# Side-chain replacements in a minibinder against uridylate kinase

The site on uridylate kinase from Methanospirillum hungatei JF-1 posed a problem of mixed chemistry. A binder had to cover aromatic and aliphatic side chains spread across several helices while accommodating charged residues and exposed backbone at their edges.

Target sequence: MPTIVLSLGGSILLPDIDRPNIKPYISVLTRISAKNRLFVVVGGGGTARQYISLARSFEADEAFSDELGIMVTRLNATLLVGALGQAAYPCVVTSHTEALCAAETGKIVVMGGITPGQTTDAVAAVLAERTGADIFINLTAVDGIYSADPRKDPAAKRFETMNPAELLDVVIGQQAVAGVNTVMDIVAVKMVERCGIPLLVMDGRDPALLESTLETGRFVGTLVTRNGKNPFPLKK

Starting minibinder, 71 residues: SSSSSSRFFSEVLSIFLRVFFSVFSDEVVDDDSFDSARRRVRGLSPRFRRVFRRAYSVLFSRAQVDDFFSR

In silico complex, binder last:
């Protein structure tokens, strides 16, 4: 049974407080978990930004705001566990060791943030290493990694494949430009480079794309591998 | 200030309720009072009340949880 680690952006699950995208994910994740060991690391997203903005408007210090961010990732994770019902391990796990233990139940294991200073992308990357994942999938609001910002450069092209060093160059370039969000956290990319587990960066806004990718091996996104080896089809 | 602290937690509760009920009931919830929120929670299935309590405990202290769920 293949092991899959998902980094699920909080804005993917909750793009609008009034319009959650959780229901389509429930059925897709449950079906995936019938054939795979499944770990899901949930980010804070727009909700975390709202809580942090509120805290700052009441002049909370940055340490409190950082802690609140982790609490919100765990809140989002708790909502997902609640929505998954019996398909999920009933608690949000708070360490990689706890995640490994929880996986023995055969249930979907859900995590949020763990340590101040680590993004949920980095948490997921370490989990992929610790579990020996067959694939690490970053589900985000873009359909892959581009040569330039496709919103601003009509000549921008999506990379179908990359190695981790090339991805690191892209992310470093993004971080150096004011107002540009990185496609992925630099620490997470360095961990992917270290462990050599295949990473797929893909659009998470439609969970059916994730399921189709896992079933067919065809994807729209960027596959990042250290050795050029395509991981599909995933092997038992 | 206690007034500033009280308003902070009231606004945190408002955000929390909007998120929770949009996930579990497909309803948009206005900024409801503490008592209104308690009435809505009593109307949930036992499963969803347990989910609510777990989620509430992520953001609120044990004393605040006990206060919300007291009779």
């Amino acid at each position: 049974m293949p092991t899959i680690v998902l980094s699920l952006g909080g804005s993917i699950l909750l793009p609008d407080i009034d319009r959650p995208n959780i229901k389509p994910y429930i059925s897709v994740l449950t079906r995936i978990s019938a054939k795979n060991r499944l770990f899901v690391v949930v980010g804070g997203g727009g909700t975390a930004r709202q809580y942090i903005s509120l805290a700052r408007s009441f002049e909370a210090d940055e340490a409190f705001s950082d802690e609140l961010g982790i609490m919100v990732t765990r809140l989002n994770a708790t909502l997902l566990v609640g929505a998954l019902g019996q398909a999920a391990y009933p608690c949000v796990v708070t360490s990689h060791t706890e995640a490994l233990c929880a996986a023995e139940t055969g249930k979907i294991v859900v995590m949020g943030g763990i340590t101040p200073g680590q993004t949920t992308d980095a948490v997921a990357a370490v989990l992929a290493e610790r579990t020996g994942a067959d694939i690490f999938i970053n589900l985000t609001a873009v359909d892959g990694i581009y040569s330039a910002d496709p919103r601003k450069d009509p000549a921008a092209k999506r990379f179908e494949t990359m190695n981790p060093a090339e991805l690191l160059d892209v992310v470093i370039g993004q971080q150096a430009v004011a107002g540009v969000n990185t496609v992925m956290d630099i620490v997470a990319v360095k961990m992917v480079e270290r462990c050599g587990i295949p990473l797929l960066v893909m659009d998470g806004r439609d969970p059916a794309l994730l399921e189709s990718t896992l079933e067919t091996g065809r994807f729209v996104g960027t596959l990042v591998t250290r050795n050029g080896k395509n991981p599909f089809p995933l092997k038992k | 200030s206690s007034s500033s602290s009280s308003r902070f937690f009231s606004e945190v509760l408002s955000i929390f309720l909007r998120v929770f009920f949009s996930v579990f009931s497909d309803e948009v919830v206005d900024d409801d009072s503490f008592d209104s929120a308690r009435r809505r929670v009593r109307g949930l299935s036992p499963r969803f009340r347990r989910v609510f309590r777990r989620a509430y405990s992520v953001l609120f202290s044990r004393a605040q949880v006990d206060d919300f769920f007291s009779r």

All structures, and every gain, loss or tie in binding, were computed rather than measured.

In the starting model, binder helix 1 ran from target Phe58 and Leu54, past target Tyr51, to the loop bearing target Ile17. Binder helix 3 covered target Met71, Leu75 and Gly82. A script chose the replacements, all in the binder, and each mutant was compared with the baseline, the best design up to that point.

## Glu11→Trp, Arg54→Met and Leu59→Val

For binding to the target, these replacements were predicted to be strongly detrimental. Binder Glu11 had rested against target Leu54 and Phe58, binder Arg54 had hydrogen-bonded to the target Pro90 backbone, and binder Leu59 had touched target Tyr51, Met71 and Leu75. The mutant could not be placed reliably. Added bulk at position 11, lost polarity at 54 and shorter reach at 59 were all possible causes.

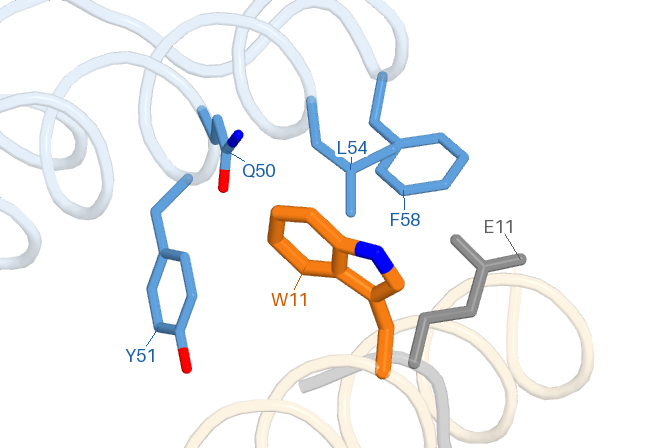
Glu11→Trp beside target Gln50, Tyr51, Leu54 and Phe58, with the old side chain gray, the new one orange and target residues blue. These views use one predicted model apiece and draw its polar contacts as dashes; a bond that most other predictions lack is treated as absent in the text.

## Ile15→Leu and Arg54→Gln

The computed verdict on this pair was a probable gain in affinity. Binder Ile15 had contacted only target Tyr51, whereas leucine also reached target Ile17 and Gln50, perhaps because it branches farther from the backbone. Binder Gln54 preserved the hydrogen bond to target Pro90 and added contact with target Thr78. Either replacement could have contributed, and both entered the baseline.

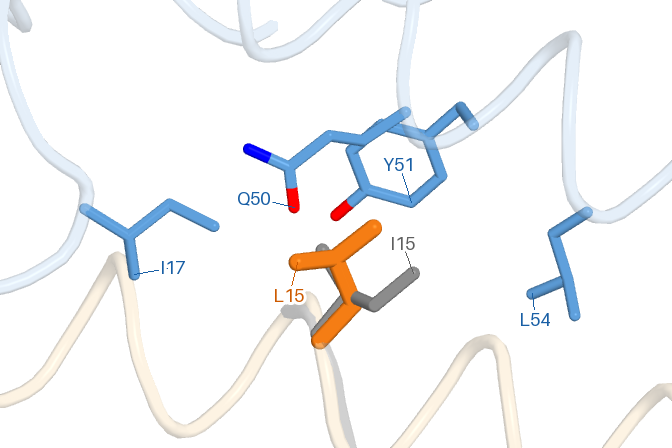
Ile15→Leu among target Ile17, Gln50, Tyr51 and Leu54.

## Leu15→Ile and Val51→Leu

With these replacements made, the baseline was predicted to remain by far the better binder. Isoleucine at position 15 again touched only target Tyr51, and binder Leu51 found no partner beyond target Gly82, which valine had already reached. Although binder Ser4 gained contact with target Phe58, binder Phe8, Glu11 and Gln54 lost their respective links to target Phe64, Phe58 and Pro90. Such scattered losses suggested that the binder had shifted on the site.

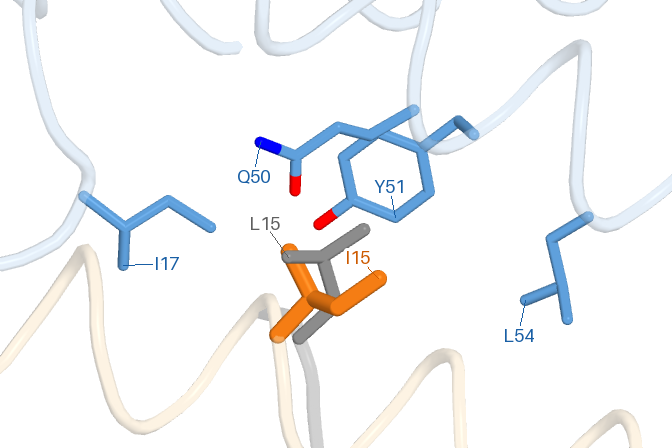
Leu15→Ile among target Ile17, Gln50, Tyr51 and Leu54.

## Phe8→Tyr, Val12→Trp and Leu59→Val

The mutant bearing these replacements was predicted to engage the target far less tightly than the baseline. Binder Phe8 had nestled among target Leu54, Ala55, Phe58 and Phe64, while binder Val12 and Leu59 both met target Tyr51. No dependable arrangement emerged for the mutant. A hydroxyl in a nonpolar patch, a bulky indole or a shortened side chain might each have spoiled the fit.

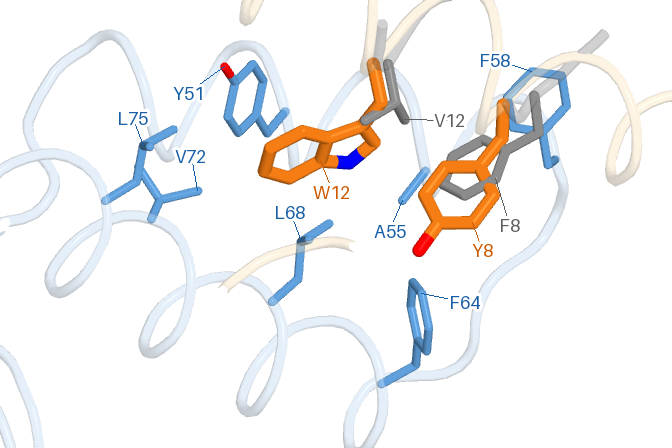
Phe8→Tyr and Val12→Trp with target residues including Tyr51, Phe58, Phe64 and Leu75.

## Ala55→Leu and Val58→Ile

This helix 3 pair was highly unfavorable for predicted binding. Binder Ala55 had only grazed target Leu75, Thr78 and Leu79, while binder Val58 lay against target Met71, Arg74 and Leu75. The mutant's position was uncertain, but one interpretation was that the helix sat too close to the target to accept larger side chains.

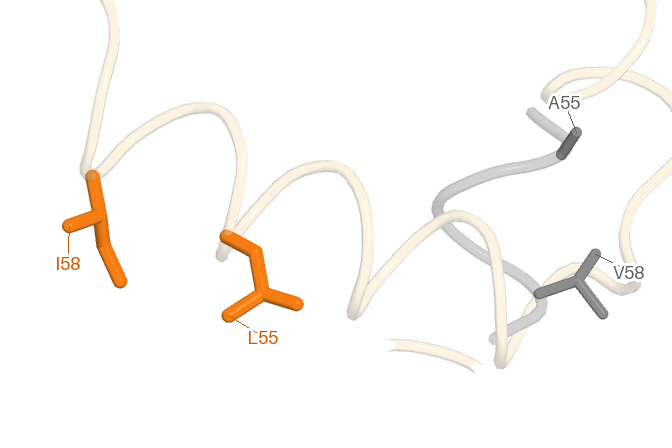
Val58→Ile and Ala55→Leu, with the baseline superposed on the mutant and no target residue near enough to draw.

## Leu15→Val, Arg18→Glu and Ser22→Met

The calculations pointed to a large loss in affinity for this set. Binder Leu15 had spanned target Ile17, Gln50 and Tyr51, binder Arg18 had formed a salt bridge with target Asp18, and binder Ser22 had hydrogen-bonded to the backbone of target Ile17 and Asp18. New contacts could not be assigned. Plausibly, valine fell short, glutamate repelled the aspartate, or methionine failed to replace the serine hydroxyl.

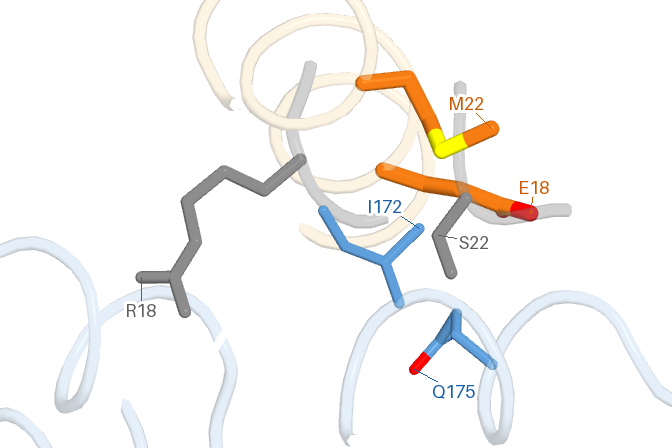
Ser22→Met and Arg18→Glu near target Ile172 and Gln175, with the baseline superposed on the mutant.

## Phe16→Leu, Val19→Leu and Ser25→Asp

With these replacements in place, the baseline was outperformed in predicted binding. Binder Leu19 kept valine's contacts with target Leu14 and Ile17 and extended to target Leu75 and Leu79. Binder Leu16, like phenylalanine, touched target Leu75 and hydrogen-bonded through its backbone to target Tyr51. Position 25 had no lasting contact before or after, and binder Leu15 lost target Gln50. The wider nonpolar coverage at position 19 was the likeliest explanation, though it was not tested alone. All three replacements were carried forward.

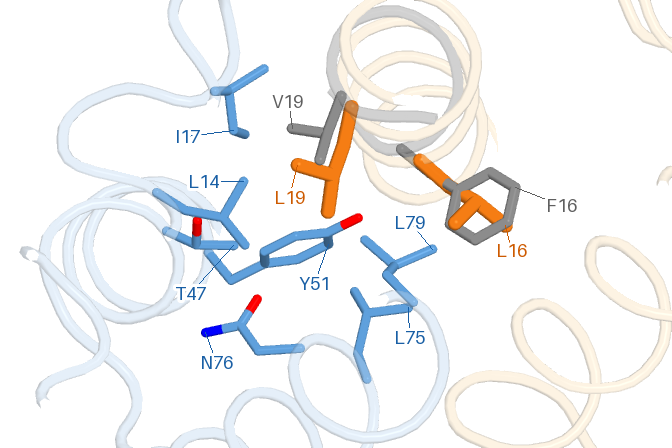
Val19→Leu and Phe16→Leu with target residues including Leu14, Ile17, Tyr51, Leu75 and Leu79.

## Phe8→Met, Val51→His and Ala55→Trp

This mutant was expected to hold the target much less tightly than the baseline, and it had no credible bound arrangement. Methionine removed the ring that had met target Phe58 and Phe64. Histidine and tryptophan introduced rings where small side chains had faced target Gly82 and Leu79, respectively, and may have pushed helix 3 away.

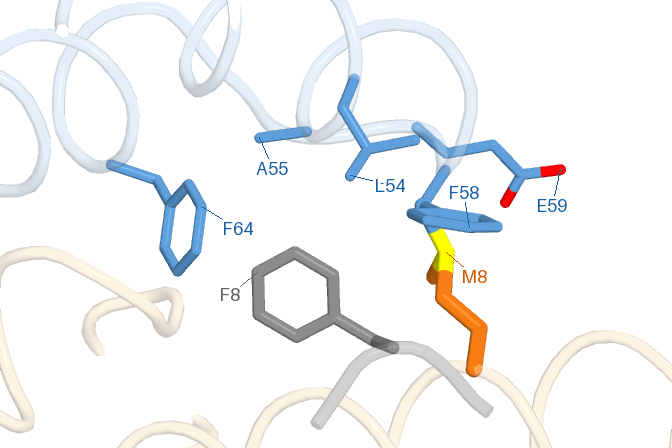
Phe8→Met beside target Leu54, Ala55, Phe58, Glu59 and Phe64.

## Val28→Arg, Asp30→Pro and Ala63→Glu

For modelled binding, these replacements were slightly detrimental. Neither loop positions 28 and 30 nor position 63 in helix 4 touched the target consistently, before or after. The salt bridge from binder Asp26 to target Lys23 disappeared, suggesting an indirect effect on the loop, but the contacts gave no firm explanation.

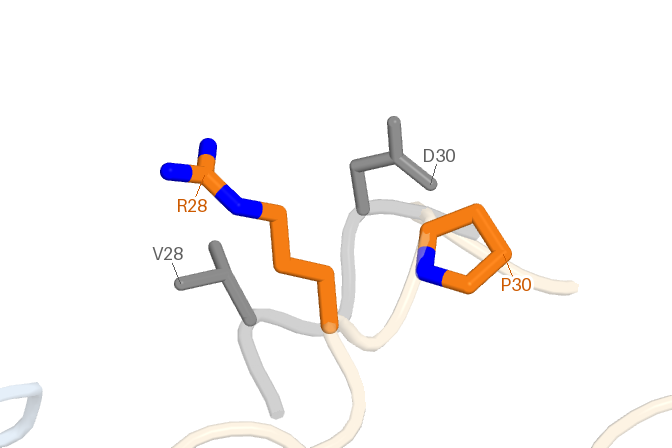
Val28→Arg and Asp30→Pro, with no target residue near enough to draw.

## Ser1→Gly, Leu16→Phe, Leu19→Ile and Gln54→Arg

The prediction for this set was probably no real difference in affinity. Binder Phe16 and Arg54 made the same contacts as the residues they replaced, and position 1 stayed free of the target. Binder Ile19 kept target Ile17 but traded target Leu14, Leu75 and Leu79 for target Tyr51. Binder Leu15 regained target Gln50, while binder Ser22 lost its hydrogen bond to target Asp18. Gains and losses may have cancelled, and the baseline was retained.

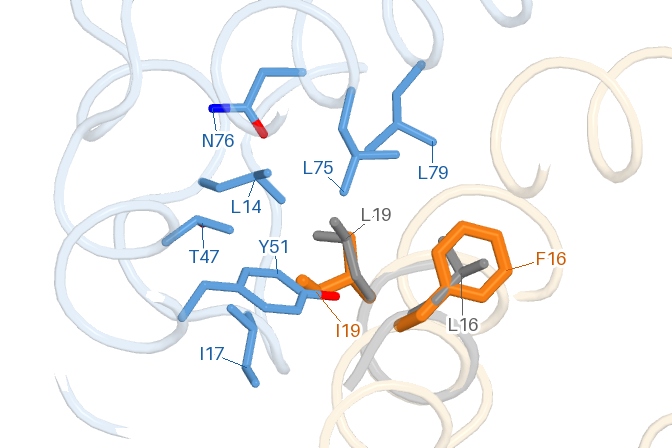
Leu19→Ile and Leu16→Phe with target residues including Leu14, Ile17, Tyr51, Leu75 and Leu79.

## Arg7→Met, Leu19→Glu, Ser22→Ile and Phe24→Thr

Against this mutant, the baseline remained much the stronger predicted binder. Binder Arg7 had leaned on target Phe58, and binder Phe24 had covered target Leu79, Gly82 and Ala83. The mutant's contacts were unresolved. A carboxylate at position 19, facing target leucines, was a likely liability, as were the smaller side chain at 24 and the missing hydroxyl at 22.

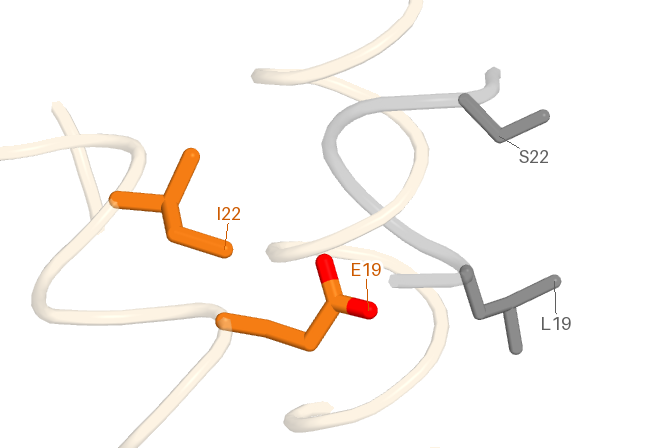
Leu19→Glu and Ser22→Ile, with the baseline superposed on the mutant and no target residue within drawing range.

## Ser4→Arg and Val28→Arg

The binder bearing both arginines was modelled as engaging the target less tightly than the baseline. Binder Ser4 had merely brushed target Phe58, whereas arginine lay against it, hydrogen-bonded to its backbone and formed a salt bridge with target Glu59. Position 28 still had no stable partner. Elsewhere, binder Glu11 lost target Phe58, binder Ser22 its hydrogen bond to target Asp18, and binder Asp26 its salt bridge to target Lys23. These losses apparently outweighed the local gains.

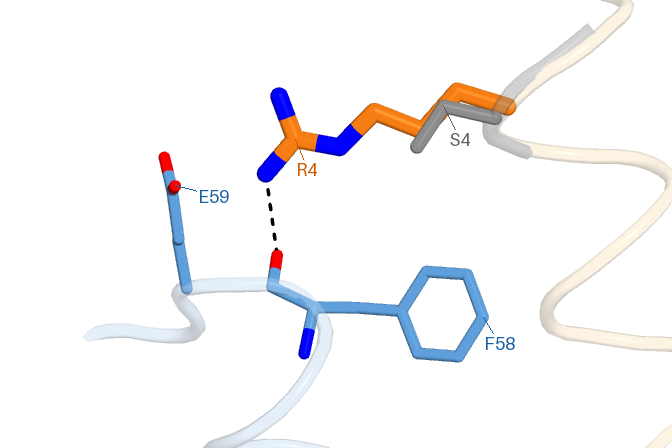
Ser4→Arg beside target Phe58 and Glu59.

## Asp25→Val, Phe48→Leu and Gln54→Arg

These replacements were severely detrimental to computed binding, and no trustworthy complex resulted. Binder Asp25 and Phe48 had lacked persistent target contacts, and arginine at position 54 had previously bonded to target Pro90 just as glutamine did. The contacts therefore did not explain the result, although a disturbance of the binder's own fold was possible.

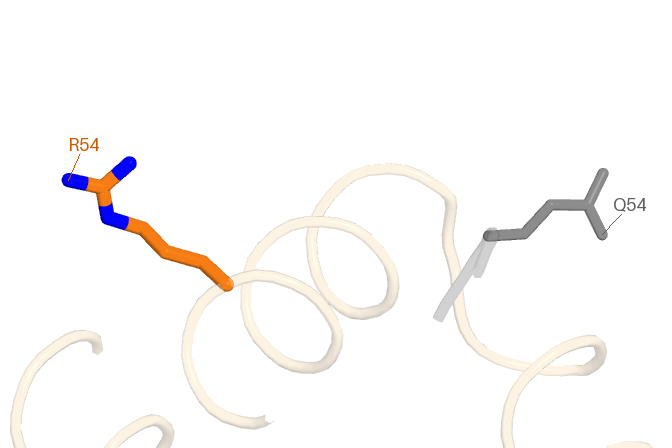
Gln54→Arg, with the baseline superposed on the mutant and no target residue close enough to show.

## Ser4→Arg and Asp30→Pro

This pair was predicted to make little difference to affinity, and it was not kept. Binder Arg4 again met target Phe58 and paired with target Glu59, while position 30 stayed off the interface. Binder Val28 gained target Asp18, but binder Ser22 lost target Pro20 and binder Asp26 lost target Lys23. Comparison with the double-arginine mutant suggested that binder Arg28 had been a liability there.

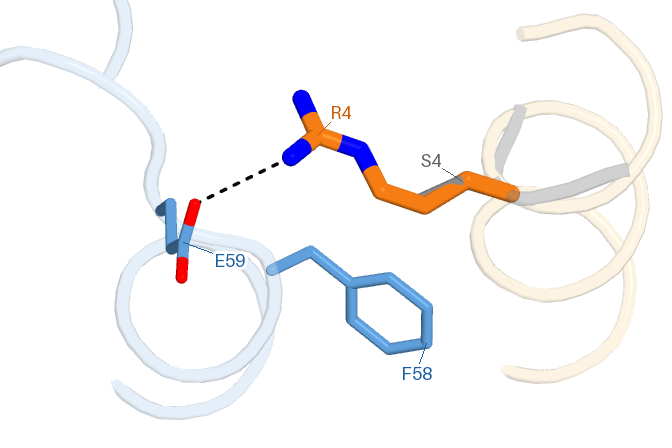
Ser4→Arg with target Phe58 and Glu59.

## Glu11→Ile and Val12→Phe

These replacements left the baseline far ahead in predicted binding. Binder Glu11 had contacted target Leu54 and Phe58, while binder Val12 only skimmed target Tyr51 and Leu54. The mutant could not be positioned with confidence. As with the earlier tryptophans at these positions, hydrophobic bulk may have exceeded the available space.

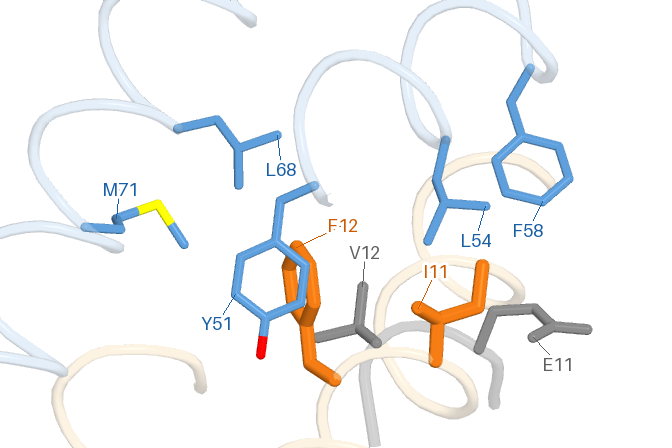
Val12→Phe and Glu11→Ile with target Tyr51, Leu54, Phe58, Leu68 and Met71.

## Ser2→Leu, Ser4→Arg, Ser10→Leu and Glu11→Ala

This mutant was predicted to engage the target slightly more tightly than the baseline. Binder Arg4 contacted target Phe58 and formed its salt bridge with target Glu59, this time with the bridge from binder Asp26 to target Lys23 intact. Binder Ala11 kept target Leu54 but gave up target Phe58, and positions 2 and 10 made no sustained contact. Leucine and alanine may also have stabilized helix 1, though individual contributions were not separated. All four replacements were retained.

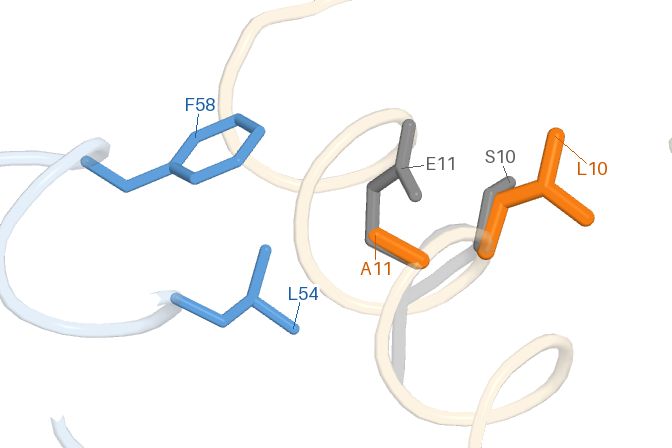
Glu11→Ala and Ser10→Leu beside target Leu54 and Phe58.

## The resulting design and the target's preferences

The best design combined Ser2→Leu, Ser4→Arg, Ser10→Leu, Glu11→Ala, Ile15→Leu, Phe16→Leu, Val19→Leu, Ser25→Asp and Arg54→Gln. Its predicted binding was far better than that of the starting design, and its interface was modelled with confidence.

Final sequence: SLSRSSRFFLAVLSLLLRLFFSVFDDEVVDDDSFDSARRRVRGLSPRFRRVFRQAYSVLFSRAQVDDFFSR

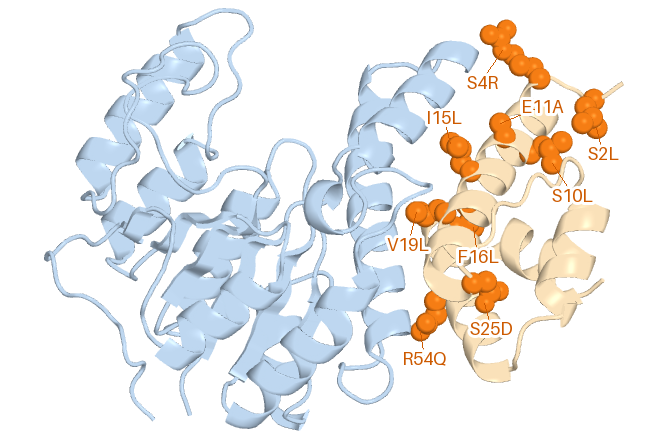
The final complex, with the target pale blue, the binder pale orange and side chains that differ from the start as orange spheres.

The predictions favored a closely fitted nonpolar face on binder helix 1. It comprised phenylalanine at 8 against target Phe58 and Phe64, leucines at 15 and 19 around target Ile17, leucine or phenylalanine at 16, and phenylalanine at 24 over target Leu79. On helix 3, binder Val58 and Leu59 covered target Met71 and its neighbors.

At the edges, the favored design used binder Ser22, Arg47 and Gln54 to hydrogen-bond to target backbone, with arginine also accommodated at 54. Binder Arg4 and Asp26 complemented the charges of target Glu59 and Lys23.

The predictions disfavored mutants with bulky hydrophobic residues at binder positions 11 and 12, larger side chains at 51 and 55, valine at 59, glutamate at 18 or 19, a nonpolar residue at 22, or arginine at 28. Because replacements always came in groups, each of these preferences remained an inference.